# Substitutions in a minibinder against ribosomal protein L7/L12

The target was 50S ribosomal protein L7/L12 from Candidatus Saccharibacteria.

Target sequence: MSELPEKQIKRLRSLIQEAETNLAAARELLNSVVGDGNIVTTPREVIVSAPEGKIIEGVFDGQIMIDQDGKNYPVPANYASKSKLVEGDIMKLTITPEGKFLYKQIGPVERKTVIGTLTHHDDKYFVEVSGREYEILYASVTYFRLREGAQVSVVIPANNAQANWAAVEAAL

Starting binder: SRRRLRRAYQILLDAMQEEMLGFGDGSDEDPGETSMTEEDAETYAPMLAIKNWLSEQIRELDAQ

The two are predicted to dock like this:
């Protein structure tokens, strides 16, 4: 008959082994992503620097800003979510002499509000509206505390039937 | 195994998405504007690329 310390020792060893297995898996994944010193690139390179005082204008695509030359610039997801940026909005990026990236929406597209159901698949969040789905930012899910299956009010471009992204307006 | 690899990708994807929430200096006084340092932008851009890559890897594993 085992005593309480022996039973807890066995449990602790099991927990340690689980942690070691998870750590080994995470380390292997990290090596596969950064193993050759290269970061896996999307089809669009993301530009992270420009000359000081540069003003860049571009179009929000639902996640990033794309300038007139096709260059991609990161847009903070929390800003995009809180400001309800919509696919097609015109944005300005100013790189100040102090080295800050200042983002501002300067040209909103015409919007329409639709109501749909939050779904989660392929590790992305969508709002399904009448058989269509619009992707939304993860930052919006957390900011609005959305739950899968919830009714969500979202904003989409009024005049772009090809839009793939929506901005969350409110949980219902 | 494929199952363990998928779980590792999911753990990293979740962690990456949570870390990305910390970027952007928001001000309620000027809600249409935000900023981040050039250092933060240089960190955020690769994080976004890695997040997208992880999502694609999970999708590819699930399609097998």
């Amino acid at each position: 008959m085992s005593e309480l310390p022996e039973k807890q020792i066995k449990r602790l060893r099991s927990l340690i082994q689980e942690a070691e297995t998870n750590l080994a898996a995470a380390r292997e994944l990290l090596n596969s992503v950064v193993g050759d010193g290269n970061i896996v690139t999307t089809p669009r390179e993301v530009i992270v620097s420009a000359p000081e005082g540069k003003i860049i204008e571009g179009v929000f695509d639902g996640q990033i800003m794309i300038d007139q030359d096709g260059k991609n610039y990161p847009v903070p997801a929390n800003y995009a979510s809180k400001s309800k940026l919509v696919e097609g909005d015109i944005m300005k990026l100013t790189i100040t002499p102090e080295g800050k990236f200042l983002y501002k929406q300067i040209g909103p597209v015409e919007r329409k509000t639709v109501i749909g159901t939050l779904t989660h698949h392929d590790d992305k969040y969508f709002v399904e509206v009448s058989g269509r789905e619009y992707e939304i930012l993860y930052a919006s899910v957390t900011y609005f505390r959305l739950r899968e299956g919830a009714q969500v009010s979202v904003v989409i471009p009024a005049n772009n039937a090809q839009a793939n992204w929506a901005a969350v307006e409110a949980a219902l | 195994s494929r199952r363990r690899l998928r779980r590792a990708y999911q753990i990293l994807l979740d962690a990456m998405q949570e870390e990305m929430l910390g970027f952007g200096d928001g001000s309620d006084e000027d809600p249409g504007e935000t900023s981040m340092t050039e250092e933060d932008a240089e960190t955020y851009a690769p994080m976004l690329a890695i997040k997208n890559w992880l999502s694609e890897q999970i999708r590819e594993l699930d399609a097998q």

All structures and effects on binding described here are computed predictions, not measurements.

## Round 1: E19->T

The E19->T variant was compared with the starting binder, and its predicted binding was judged equivalent. The substitution removed a negative charge from the binder's first helix, but neither version had a reliable placement on the target. The starting design remained the running best.

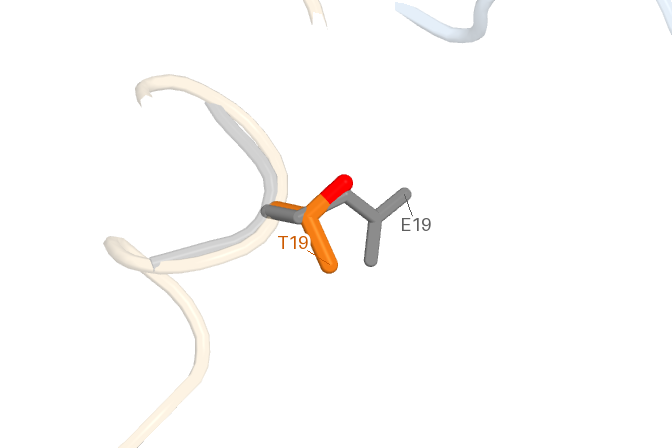
E19->T, with the old binder overlaid on the new pose (old side chain gray, new orange); target residues, blue in close-ups, are too distant to appear. The close-ups each come from a single predicted structure, whose polar contacts are dashed; only those that persist from model to model count as bonds in the text.

## Round 2: G24->L

With G24->L, the binder was predicted to grip the target worse. Leucine added bulk at a flexible loop glycine, but with both poses uncertain, no contact explained the loss. Glycine stayed.

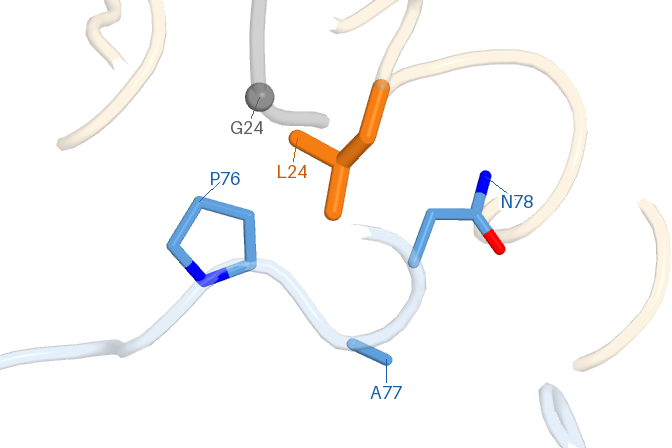
G24->L with target residues P76, A77 and N78.

## Round 3: Y44->E

Swapping in Y44->E left a weaker predicted binder, and the substitution was dropped. An aromatic ring in the second helix had given way to a carboxylate. Neither version docked convincingly, so the cause was unclear.

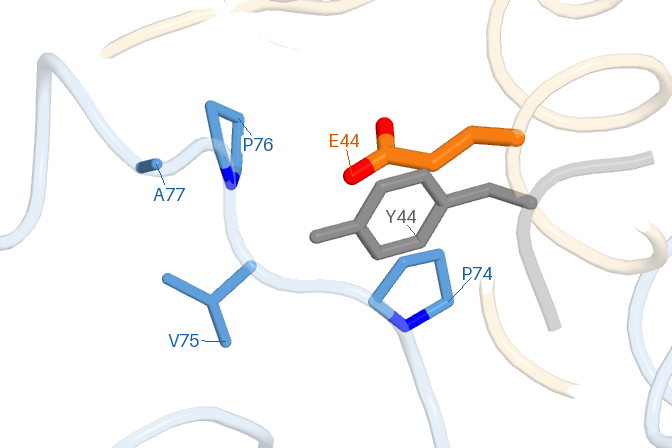
Y44->E with target residues P74, V75, P76 and A77.

## Round 4: G24->Q

Put simply, G24->Q made the modelled binder stick less tightly, again without a trustworthy pose. Since polar and nonpolar replacements had both fared worse, the loop may have needed glycine's backbone freedom. G24 was kept.

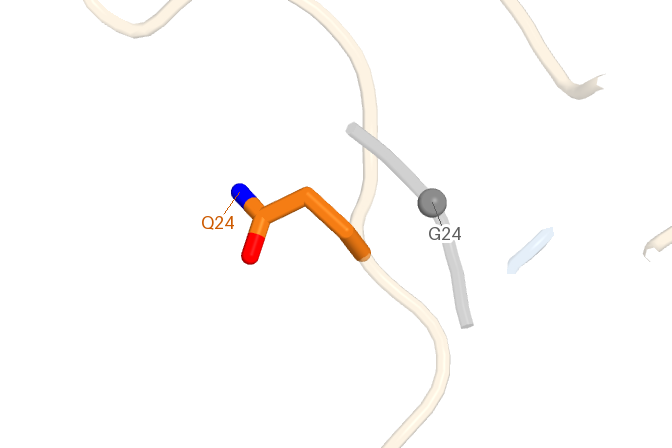
G24->Q, with the old binder overlaid on the new pose and no target residue in range.

## Round 5: R6->D

What R6->D produced was weaker predicted binding. It reversed a charge in the first helix, but the poses were too uncertain to reveal a partner for either residue. Arginine stayed.

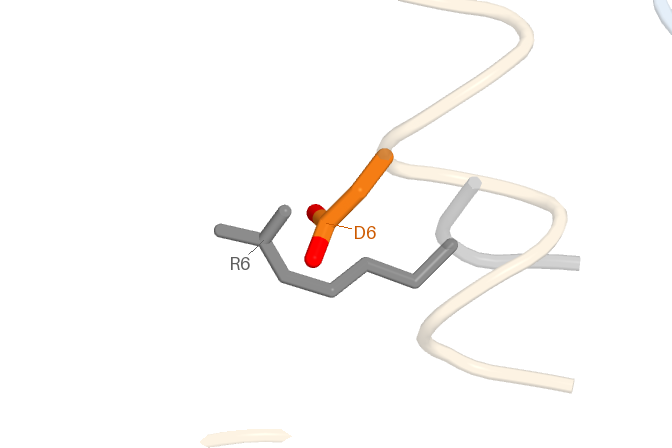
R6->D, with the old binder overlaid on the new pose and no target residue nearby.

## Round 6: G32->W

The G32->W variant's computed binding was judged equivalent to that of the running best. Unlike the glycine version, it did yield definable contacts: loop residue W32 rested against target S83, hydrogen-bonded through its backbone to target Y79, and paired backbone to backbone with target Q105. These brought no clear advantage, and the substitution was not adopted.

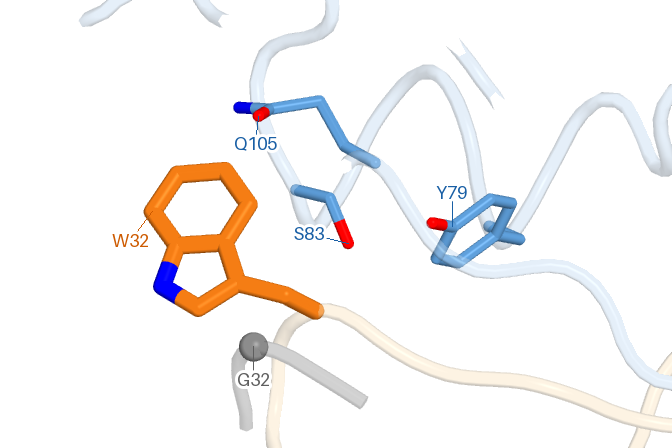
G32->W with target residues Y79, S83 and Q105.

## Round 7: R4->F

With R4->F, the binder was expected to grip about as well as before. Trading a charge for an aromatic ring early in the first helix left the docking unresolved, and R4 was retained.

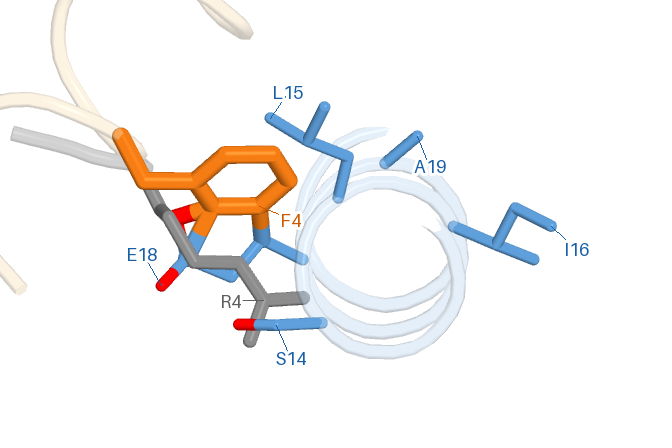
R4->F, with the old binder overlaid on the new pose, near target S14, L15, I16, E18 and A19.

## Round 8: L21->M

Swapping in L21->M weakened predicted binding. Methionine kept this first-helix position hydrophobic while replacing a branched side chain with a more flexible one. No dependable contacts were available to explain the result, and leucine stayed.

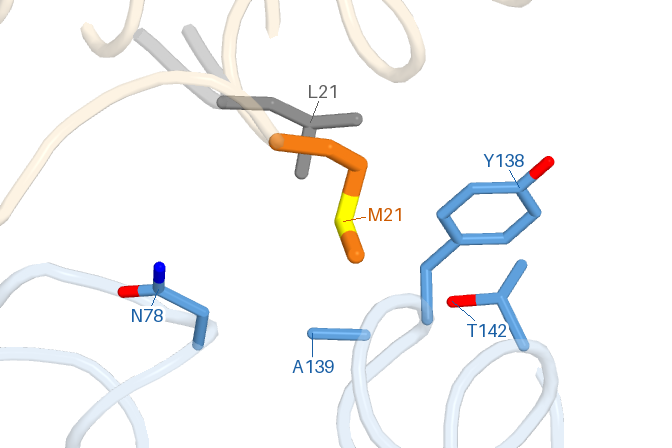
L21->M with target residues N78, Y138, A139 and T142.

## Round 9: L48->K

L48->K made the binder stick less tightly in the prediction. It put a charge at a hydrophobic position of the second helix, though neither pose was secure enough to show why that hurt. The starting design was still the running best.

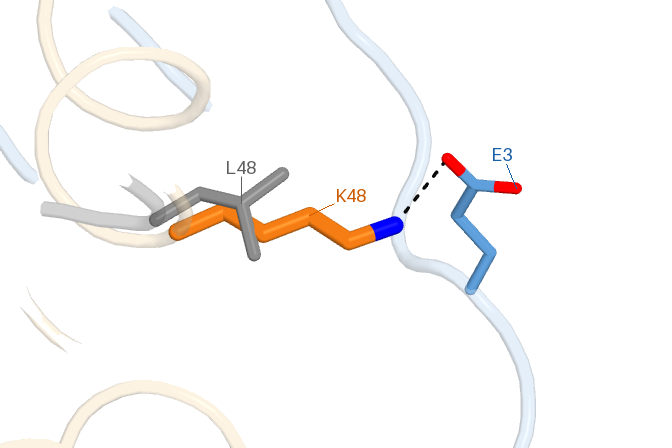
L48->K, with the old binder overlaid on the new pose, near target E3.

## Round 10: A41->F

What A41->F produced was much tighter predicted binding. With alanine at this second-helix position, the binder had lacked a credible pose; phenylalanine now nestled among target I47, V48, P74 and F101.

These nonpolar residues suited a large aromatic ring, which could bury far more surface than a methyl group. F41 probably supplied an anchor that settled the binder in place. The variant became the running best.

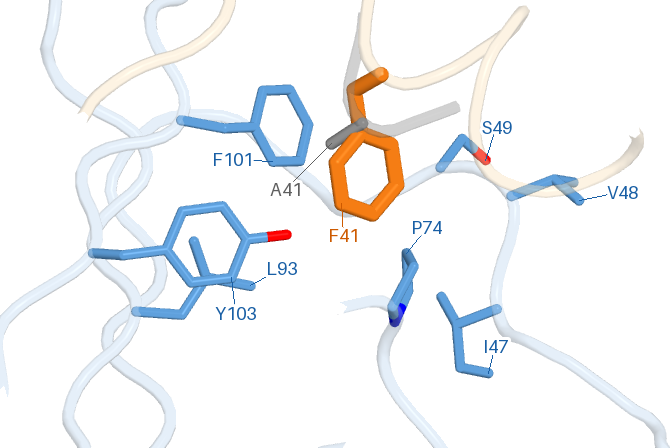
A41->F with target residues including I47, V48, P74 and F101.

## Round 11: T34->S

The T34->S variant was set against the new running best, and its predicted binding was judged worse. T34, in the binder's short strand, had touched target Y79 and Y103 and shared a backbone hydrogen bond with Y103. Serine, lacking the methyl group, kept that bond and the Y79 contact but no longer packed against Y103.

Nearby, binder E33 lost its packing and salt bridge with target K104, and binder S35 lost touch with target L102. This wider loosening of the strand may have caused the decline. Threonine stayed.

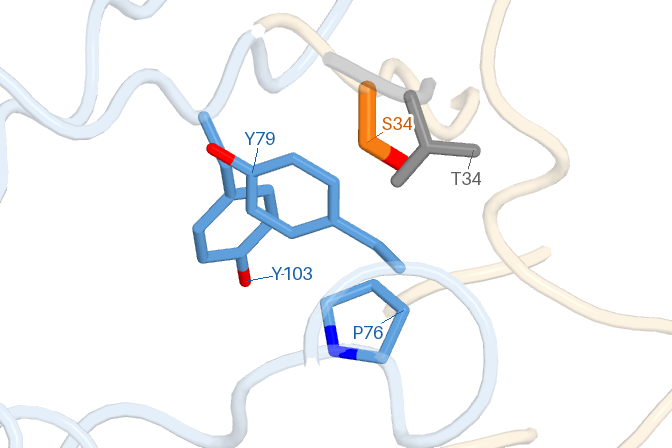
T34->S with target residues P76, Y79 and Y103.

## Round 12: E38->A

With E38->A, the modelled grip on the target was about the same. Both residues lay against target F101 from the second helix, suggesting that the contact did not need the carboxylate. The running best was unchanged.

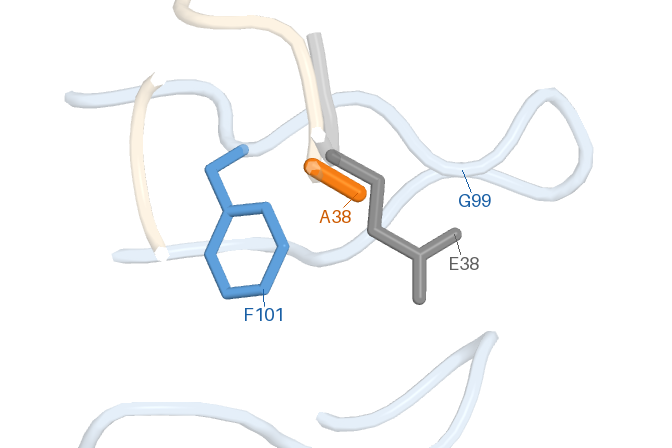
E38->A with target residues G99 and F101.

## Round 13: S55->N

Swapping in S55->N left an equally good binder, by prediction. Serine in the second helix had only grazed target D122 and K124, and asparagine merely brushed D123 and K124. Neither seemed long enough to engage firmly, and the substitution was set aside.

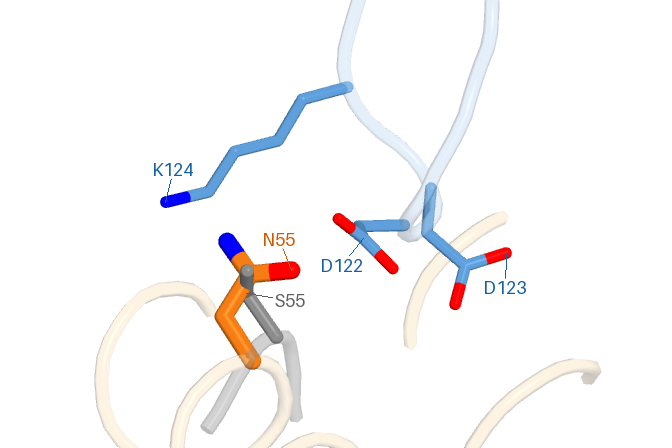
S55->N with target residues D122, D123 and K124.

## Round 14: S55->Q

Put simply, S55->Q made the binder stick more tightly in the model. Glutamine made solid contact with target K124, where serine had been marginal, and binder N52 gained a hydrogen bond to target Q63.

Glutamine carries the same amide as asparagine on a chain one methylene longer, so reach was the likely difference. Q55 joined F41 in the running best.

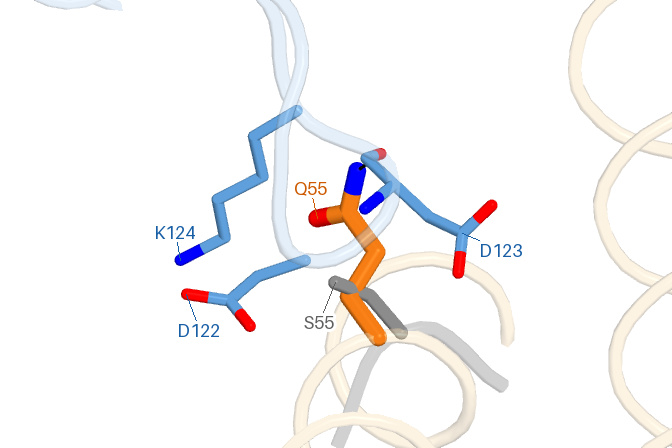
S55->Q with target residues D122, D123 and K124.

## Round 15: I50->E

What I50->E produced was far tighter computed binding. Isoleucine in the second helix had made no consistent target contact, whereas glutamate formed a salt bridge with the positively charged target R44.

The pose also shifted. Binder L21 gained contact with target Y138, and F41 reached target P51 and L93 while leaving I47. Binder E38 lost a backbone hydrogen bond with target G99. The benefit may therefore have come from the reseating as well as the charge pair. E50 was carried forward with F41 and Q55.

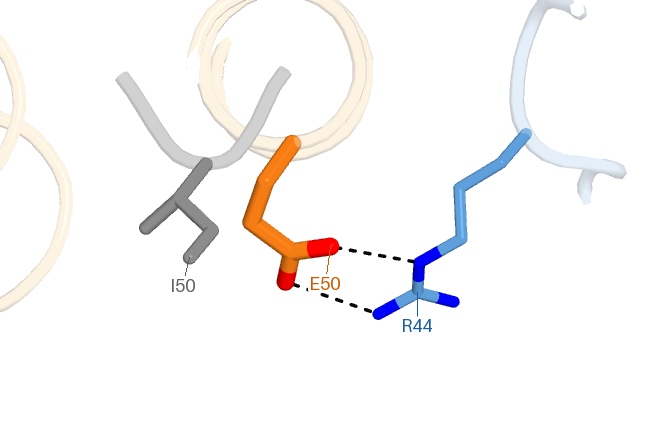
I50->E with target residue R44.

## Round 16: L12->R

The L12->R variant's predicted binding was judged level with the running best. Leucine in the first helix had only skimmed target A26, and arginine found no lasting partner.

Binder L21's contact with target Y138 and binder E50's salt bridge with target R44 both disappeared. The contacts did not explain the tie, which cautioned against crediting the previous gain to that bridge alone. L12 was kept.

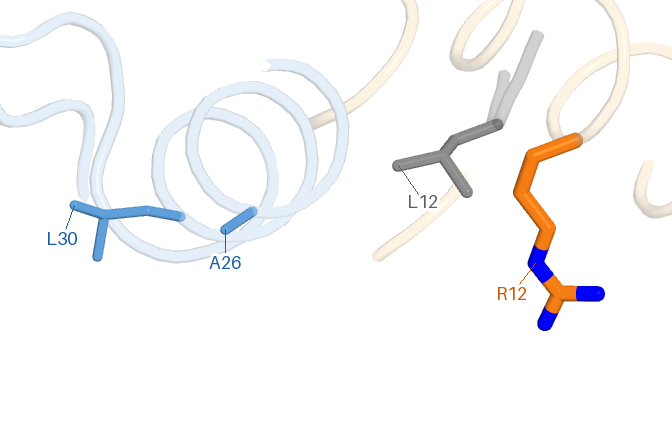
L12->R with target residues A26 and L30.

## Round 17: T34->A

With T34->A, the binder was predicted to hold the target about as well. Like serine, alanine kept the Y79 contact and the backbone bond to target Y103, while giving up packing against Y103 and binder S35's contact with target L102.

Those shared losses were thus unlikely to explain serine's decline on their own. Alanine did not cost binder E33 its contacts with target K104, and binder L12 gained a contact with target L23. Either might have mattered, although the two variants were made in different backgrounds. T34 was retained.

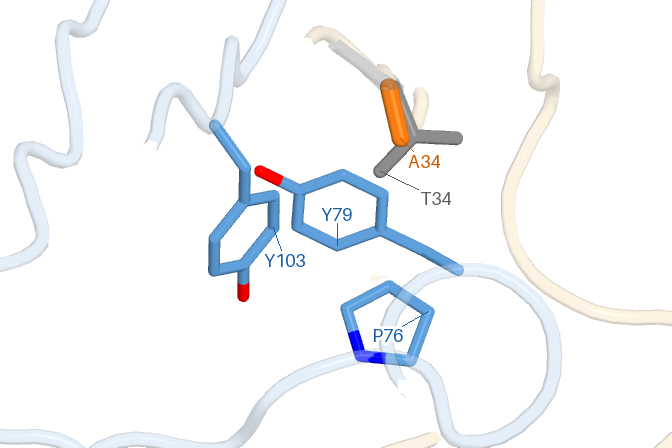
T34->A with target residues P76, Y79 and Y103.

## The resulting design

The best design combined A41->F, S55->Q and I50->E. It had a confidently modelled interface and far better predicted binding than the starting binder.

Final sequence: SRRRLRRAYQILLDAMQEEMLGFGDGSDEDPGETSMTEEDFETYAPMLAEKNWLQEQIRELDAQ

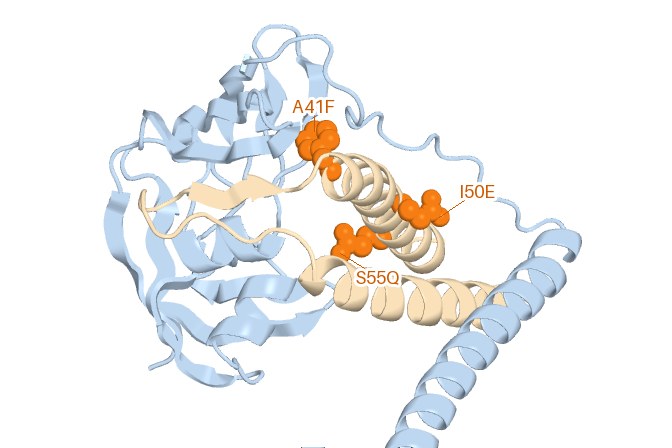
The final complex, with the target pale blue, the binder pale orange and the substituted side chains as orange spheres.

## What this target wants from a binder

The predictions favored a large aromatic anchor at binder position 41, finally seated among target S49, P51, P74, L93 and F101. Beside it, binder Y44 lay against target P74 and P76, and binder L48 against target I47, Q63, I64 and P74. In hindsight, this largely nonpolar surface could explain why charged replacements at 44 and 48 fared poorly.

Farther along that helix, the predictions favored glutamate at 50, opposite target R44, and glutamine at 55, long enough to reach target K124. The binder's strand region made backbone hydrogen bonds from T34 to target Y103 and from M36 to target F101. Position 34 tolerated alanine, but serine was disfavored.

In the first helix, the predictions favored keeping R6, which formed a salt bridge with target D123 where aspartate would probably be repelled. They also preferred leucine to methionine at 21, against target Y138, A139 and T142, and glycine to leucine or glutamine at loop position 24. The substitutions tried at binder positions 4, 12, 19, 32 and 38 offered no clear predicted gain.